Mutations in a nanobody modelled against a cohesin domain-containing protein

An aspartate in a loop of the target, a cohesin domain-containing protein, marks a site that extends onto neighbouring strands. The binder is a 113-residue nanobody (VHH). All structures here, and all gains, losses and ties, are computed rather than measured.

Target sequence: MRPVRVTVTGVDVSAPIPIDQYLNPTNVGLGVDILTGTATYTVEHTFDDVFDENFNPATATWFPHPTLQGQVADADGNYAFPPTAVRLNVTVSSGGDVRLNLIQAGAID

Starting binder sequence: QVQLQESGGGLVQPGGSLRLSCAASGTIIELYAMGWYRQAPGKERELVASIGYTGRINYAESVEGRFTISRDNVKNTLYLQMNSLKPEDTAMYYCRDKNDDSWGQGTQVTVSS

Predicted structure:
Amino acid sequence: MRPVRVTVTGVDVSAPIPIDQYLNPTNVGLGVDILTGTATYTVEHTFDDVFDENFNPATATWFPHPTLQGQVADADGNYAFPPTAVRLNVTVSSGGDVRLNLIQAGAID
Amino acid sequence: QVQLQESGGGLVQPGGSLRLSCAASGTIIELYAMGWYRQAPGKERELVASIGYTGRINYAESVEGRFTISRDNVKNTLYLQMNSLKPEDTAMYYCRDKNDDSWGQGTQVTVSS
Repeated sequence: MRPVRVTVTGVDVSAPIPIDQYLNPTNVGLGVDILTGTATYTVEHTFDDVFDENFNPATATWFPHPTLQGQVADADGNYAFPPTAVRLNVTVSSGGDVRLNLIQAGAID
Repeated sequence: QVQLQESGGGLVQPGGSLRLSCAASGTIIELYAMGWYRQAPGKERELVASIGYTGRINYAESVEGRFTISRDNVKNTLYLQMNSLKPEDTAMYYCRDKNDDSWGQGTQVTVSS
């Protein structure tokens, strides 16, 4: 599985990163780096259908990651369940670039 | 692999204008944070302007009101319109996909009489 990387500058959200819901077991690794400045970020996930033609990330339901929420430093985490998509949400920034690295490994068999 | 090709630099008199272009491949500039940076001789690279996924734009204080960042998502091209150029704007200008740690060769902007 190729790593997925998104970077958010300033107060903004990333594009949603679709998760492969058919990989078993679900094993999504998350790493977040504050590259410059200072920032407060939350990794968020949704169960809304991101492939629906009417999907709108601005009106979708987003849940905060249980530990990667309101963070102000580099941190890591995971999902052991398959959300439809994940995004990075930066809510406070002073010159901050924040990067989410997301790796989804599949079964080896 | 992200590939970025900067162009549009050159020699211009103070008060003049230039438009820089950055043709991108291996990335989708609409989806990611993109930026223009510059580096003058003997100085560190600095962010000049950035544009994010939702279209939020940030400028360095020294260029605000004179420079405009924009993107053409159909052509996958990032732009920097530079107006009212000053000698202090002389630098090598780089476009960057902020997801990528590498730098291109840049395009030289020289403002002198």

Numbering is sequential along each chain, not by an antibody scheme. The binder's CDR2 meets the target loop from V11 to P16, which includes that aspartate, D12. CDR3 meets the strands carrying target R5 to T9, D97 and R99, and CDR1 lies against target V6 and A15. Every mutation is in the binder, and each variant is made from and compared with the template, the best design up to that point.

Y53L replaces a CDR2 tyrosine that lies against target V13, S14, A15 and P16 and hydrogen-bonds to D12 through its backbone. In this variant, predicted recognition of the target is far poorer than in the template. No reliable binding pose emerges. Leucine is hydrophobic but probably cannot cover the loop as a broad, flat ring does.

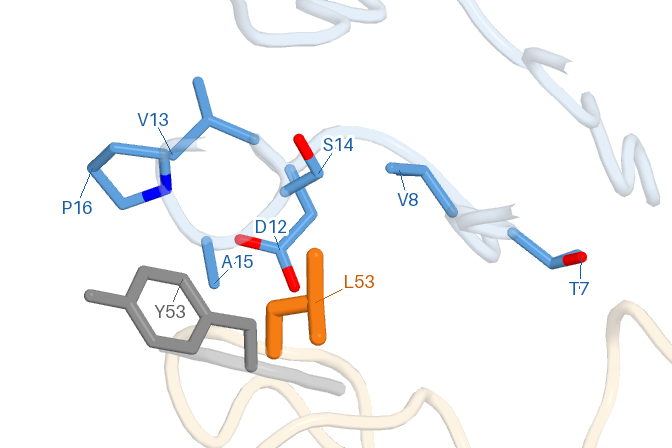
Y53L laid onto the template's pose near target D12 to P16, with the old side chain gray, the new one orange and target residues blue. In every panel, a dashed line is a polar contact in that particular model; a bond that most other predictions lack is treated as absent in the text.

R56S shortens a CDR2 arginine that hydrogen-bonds to the backbone of target V11. The binder bearing R56S is predicted to stick better than the template, and becomes the new template. Serine hydrogen-bonds to target D12, binder T54 adds a backbone hydrogen bond to D12, and binder A33 now meets target T9. A small polar side chain may let CDR2 settle closer to the loop.

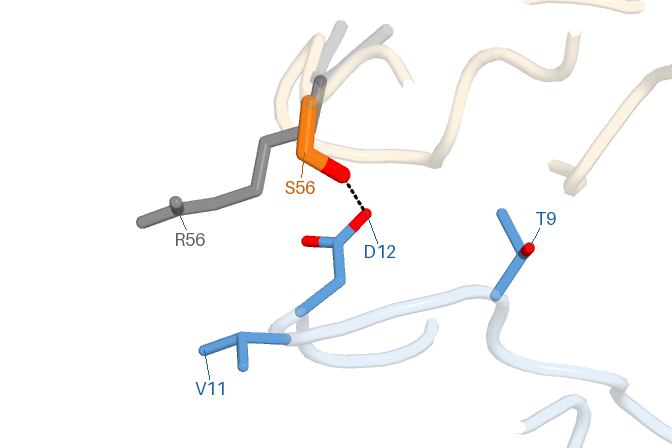
R56S with target T9, V11 and D12.

K98Y changes a CDR3 lysine that rests on target T7, T9 and D97, with a hydrogen bond to T9, a salt bridge to D97 and a backbone hydrogen bond to target R99. Its predicted effect is to strengthen binding, and it is carried forward. Tyrosine keeps the packing and the backbone bond but gives up the side-chain bonds, and binder N99 loses a hydrogen bond to target T7. A rigid ring lying across the strands is apparently worth more than these polar links.

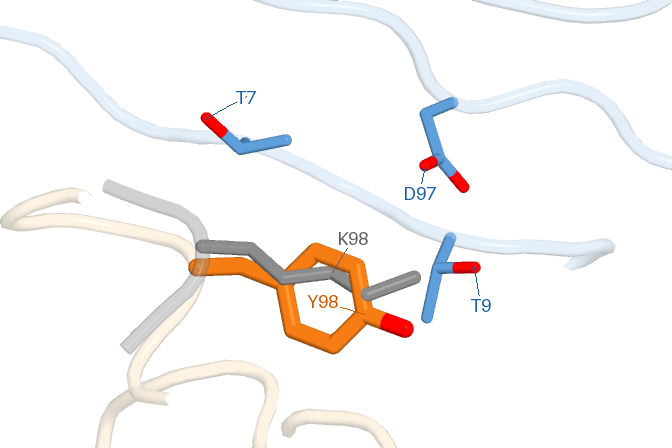
K98Y with target T7, T9 and D97.

D101E lengthens the CDR3 aspartate that forms a salt bridge with target R99. Compared with the template, modelled binding is weaker. The salt bridge survives, but binder Y98 loses its backbone hydrogen bond to the same arginine. Accommodating the extra methylene may displace the loop.

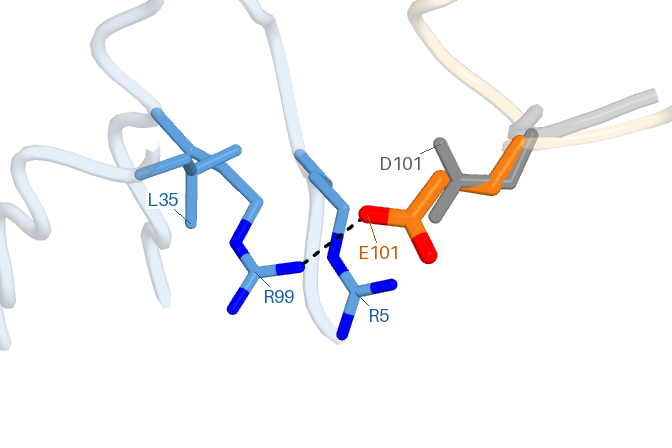
D101E with target R5, L35 and R99.

L31I alters a CDR1 leucine that by now only grazes target A15. Predicted binding worsens sharply. The variant has no dependable pose, which so slight a contact does not explain. Branching next to the backbone might disturb the shape of CDR1.

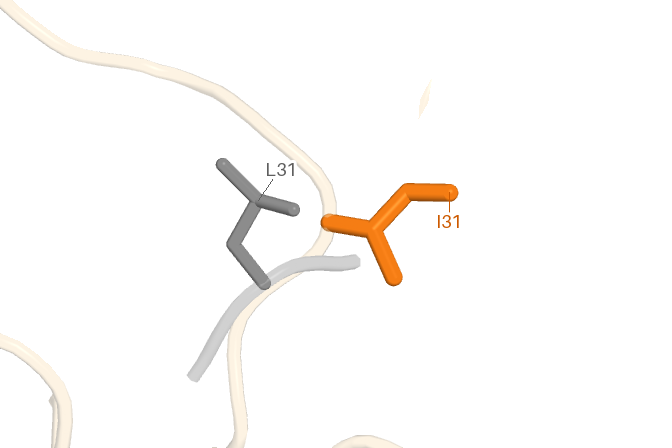
L31I, with no target residue near enough to draw.

L31G removes the same side chain, and its marginal contact with target A15, altogether. The model indicates that this greatly weakens the interface. Again no pose can be trusted. Since glycine is unbranched, a more general explanation is that leucine supports the binder's own loop structure.

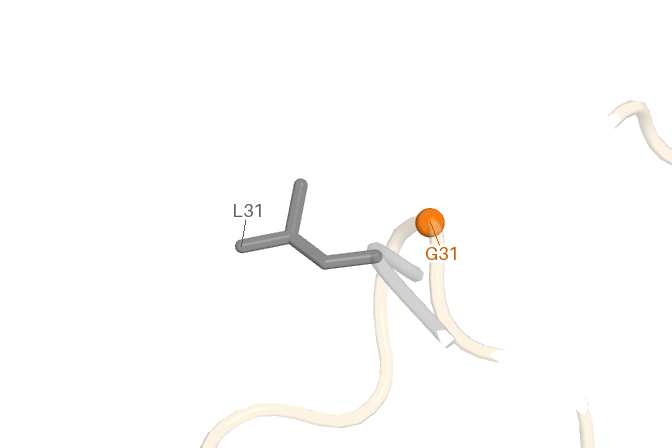
L31G laid onto the template's pose, with no target residue near enough to draw.

L31P puts a backbone-constraining ring in place of that leucine at the fringe of target A15. Predicted recognition is far poorer than in the template. Proline makes no lasting target contact, and the interface rearranges. Binder Y37 and S56 gain hydrogen bonds to target D97 and D12, respectively, and Y98 pairs its backbone with that of target T7. However, Y98 loses its hold on target D97 and R99, and binder N99 loses its backbone bond to target R5. All three replacements are consistent with L31 positioning the binding loops indirectly.

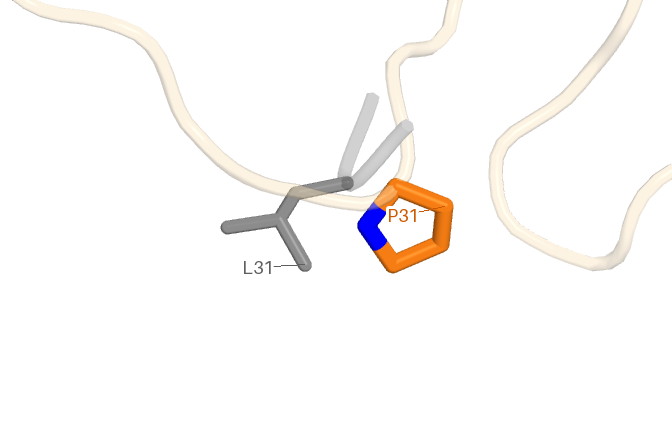
L31P with the old binder laid onto the new pose and no target residue near enough to draw.

D101G deletes the carboxylate that pairs with target R99. This binder is expected to stick far worse than the template. It adopts no credible pose. Losing the salt bridge while making the backbone more flexible probably leaves CDR3 poorly anchored.

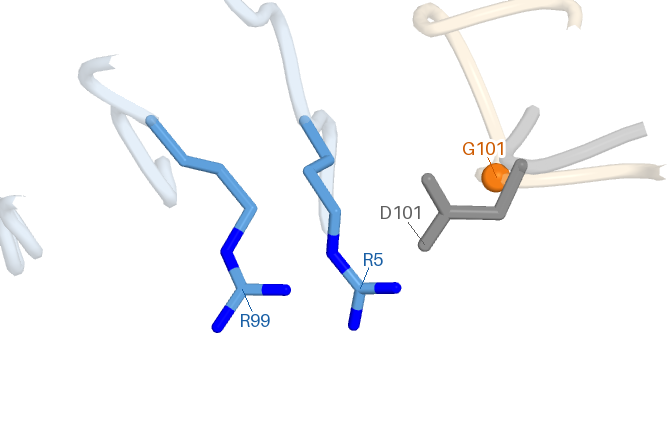
D101G with target R5 and R99.

G52Y adds a large ring at a CDR2 glycine that just brushes target D12. The computed effect is a severe weakening of binding. No convincing pose is found, most likely because there is too little room where CDR2 approaches the target.

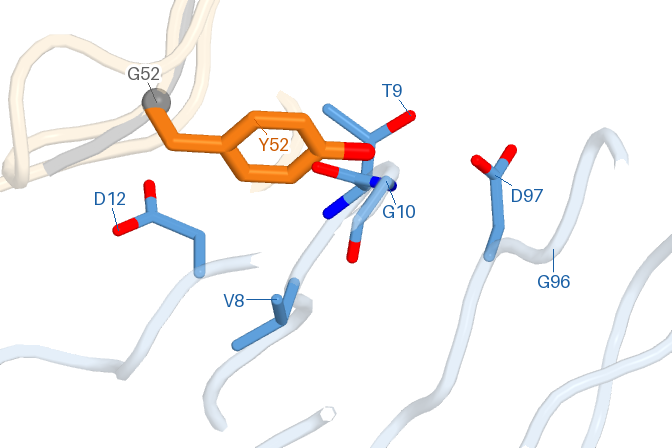
G52Y laid onto the template's pose near target V8, T9, G10, D12 and D97.

Y98M replaces the tyrosine that covers target T7, T9 and D97 and bonds through its backbone to target R99. Against the template, predicted binding is much weaker. The variant lacks a reliable pose, suggesting that a flexible hydrophobic chain cannot stand in for the ring.

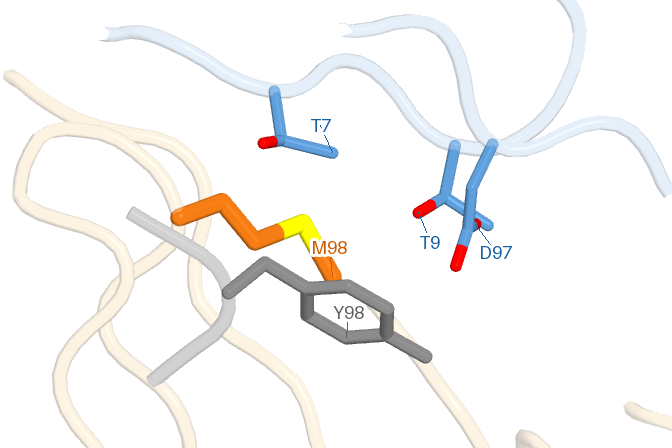
Y98M with target T7, T9 and D97.

I57T changes a CDR2 isoleucine that has no persistent contact with the target. Modelled binding improves, and this variant becomes the template. Threonine makes no lasting contact either, so the interface does not explain the gain. A more polar residue may simply suit this part of the binder.

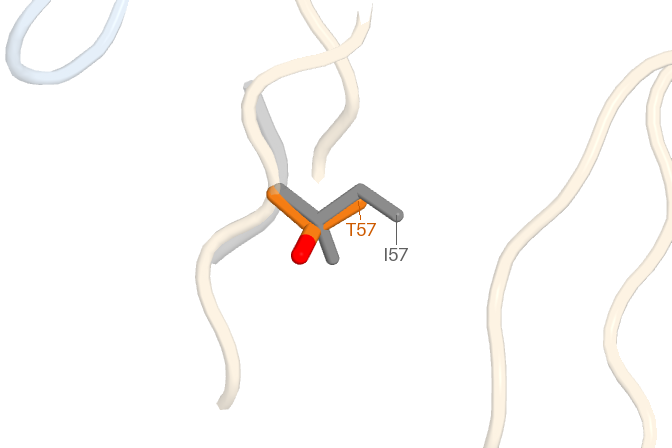
I57T, with no target residue near enough to draw.

D100W enlarges a CDR3 aspartate that lightly touches target R5. The model leaves the interface about as strong as before, and the template is retained. Tryptophan also only skims R5, while binder N99 regains its hydrogen bond to target T7. Neither charge nor bulk seems to matter much at this peripheral position.

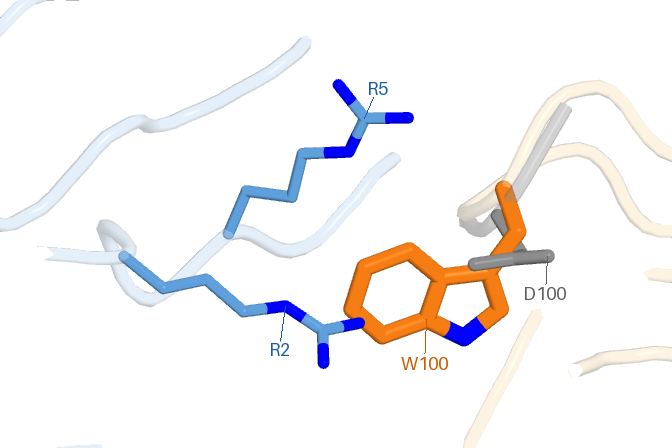
D100W with target R2 and R5.

A33P alters a CDR1 alanine that sits against target T9. Predicted recognition is improved over the template, and the mutation is kept. Proline contacts target T7, V8 and T9, and the bond from binder N99 to T7 returns, although Y98 no longer rests on T7. The compact ring probably fills space along the strand and may also stiffen CDR1.

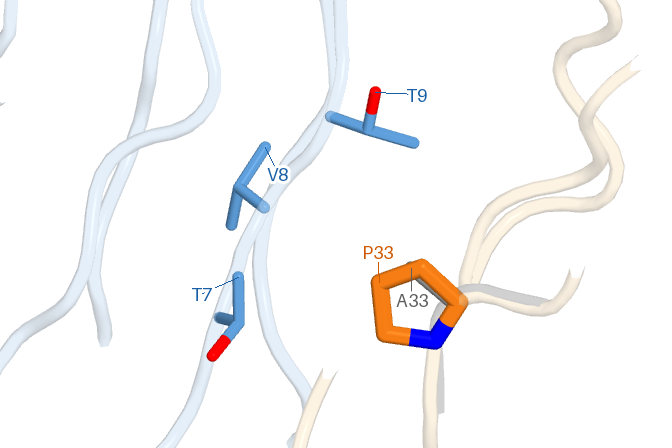
A33P with target T7, V8 and T9.

D100V places a branched hydrophobic residue at the aspartate bordering target R5. This binder is predicted to stick worse than the template. Valine hardly meets R5, and target R99 loses both the backbone bond from binder Y98 and the salt bridge from binder D101. Because tryptophan is tolerated, the likely cause is valine's effect on loop conformation rather than the lost charge.

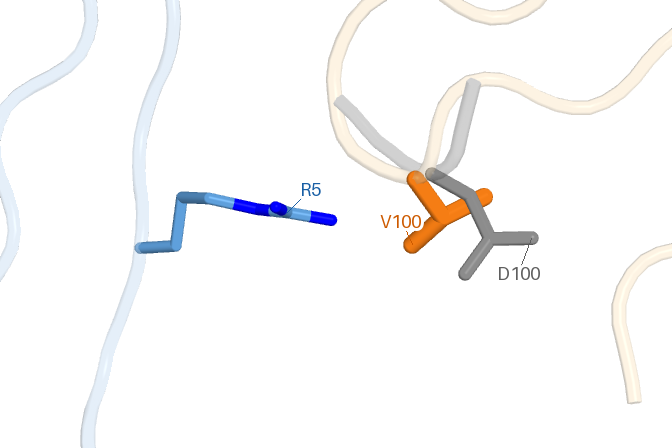
D100V with target R5.

S50T adds a methyl group to a CDR2 serine in faint contact with target T9. The computed effect is to weaken binding. Threonine gets no better purchase on T9, binder R96 loses the salt bridge it makes to target D97 in the template, and binder N99 loses its packing on target R5 and a hydrogen bond to T7. The branch may nudge the binder out of alignment with the strands.

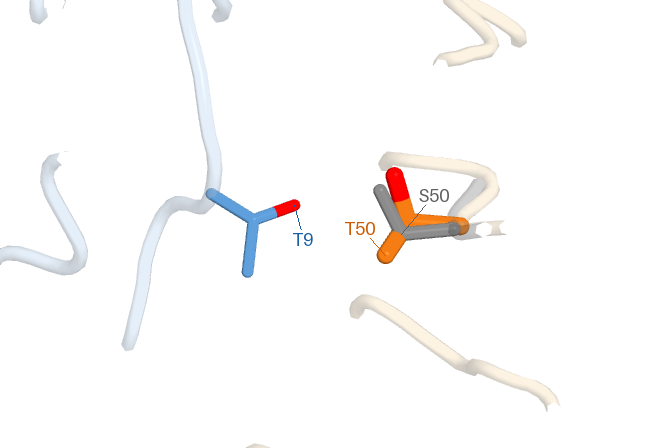
S50T with target T9.

Y98T shrinks the tyrosine that now lies on target T9 and D97 and keeps its backbone bond to target R99. Relative to the template, predicted binding is far weaker. Threonine scarcely reaches target T7, T9 or D97, binder N99 comes away from target R5, and the salt bridge from binder D101 is lost. The ring appears to help seat the rest of CDR3.

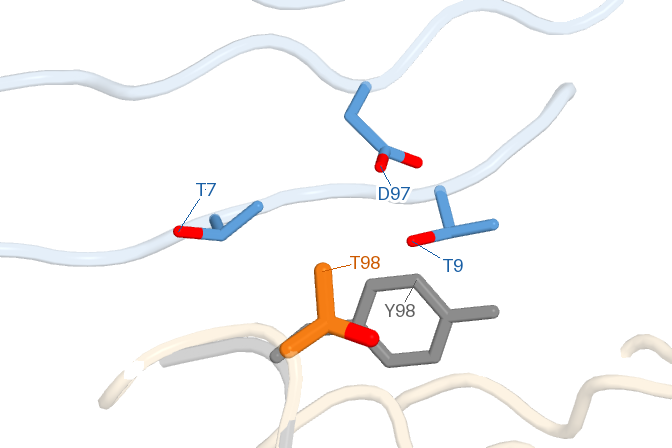
Y98T with target T7, T9 and D97.

S50N substitutes an amide for the serine at the edge of target T9. Predicted binding holds at about the same level, and the template is unchanged. Asparagine makes fuller contact with T9 without an evident benefit. Its tolerance suggests that threonine's difficulty here lies in branching beside the backbone rather than in size.

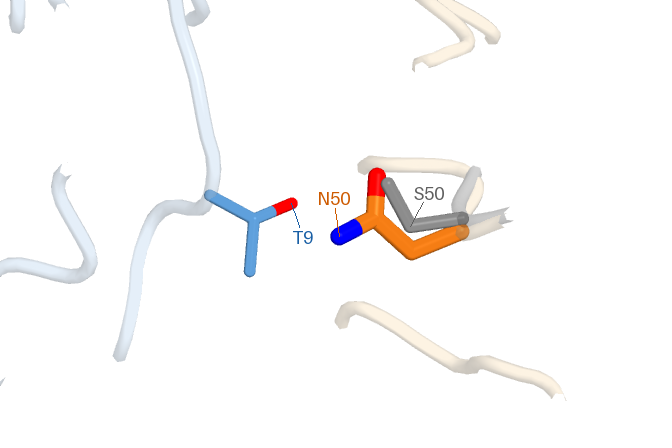
S50N with target T9.

Y98R puts a positive charge in place of the ring that lies on target T9 and D97. The model indicates a weaker interface. Arginine keeps the T9 contact and the backbone bond to target R99, and forms a salt bridge with target D97, while binder S56 bonds to target D12. But binder R96 loses its own bridge to D97, and binder N99 leaves target R5. The new charge pair may merely displace an existing one, and, as with lysine, it seems not to match the ring's packing.

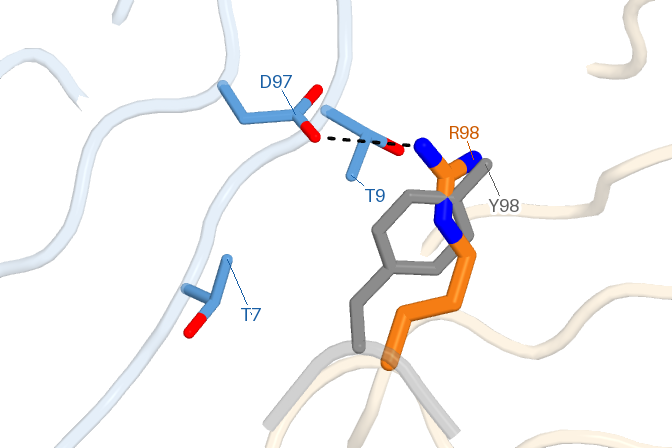
Y98R with target T7, T9 and D97.

The best design overall is A33P+R56S+I57T+K98Y. It is predicted to bind far better than the starting nanobody, with moderate confidence in the modelled interface.

Final binder sequence: QVQLQESGGGLVQPGGSLRLSCAASGTIIELYPMGWYRQAPGKERELVASIGYTGSTNYAESVEGRFTISRDNVKNTLYLQMNSLKPEDTAMYYCRDYNDDSWGQGTQVTVSS

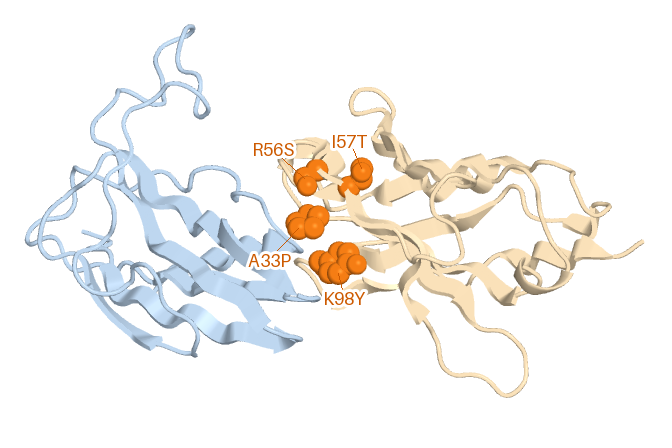
The final complex, with the target pale blue, the binder pale orange and side chains that differ from the start shown as orange spheres.

On the target loop, the predictions favor an aromatic ring at binder position 53 over V13 to P16, with small polar residues beside it. Binder T54 bonds to target D12, and S56 to the V11 backbone in the final model. Along the strands, they favor proline at binder position 33 against target T7 to T9, and tyrosine at 98 over T9 and D97. Binder R96 and a short acidic side chain at 101 pair with target D97 and R99, respectively, while binder N99 hydrogen-bonds to target R5 and T7. Positions 54, 96 and 99 are not varied, so their importance is inferred from contacts alone.

The predictions also favor leucine at binder position 31 and threonine at 57, despite little or no target contact. They argue against bulk at 52, side chains branched next to the backbone at 50 and 100, lengthening or removing the acid at 101, and giving up either tyrosine ring, even for a salt bridge at 98.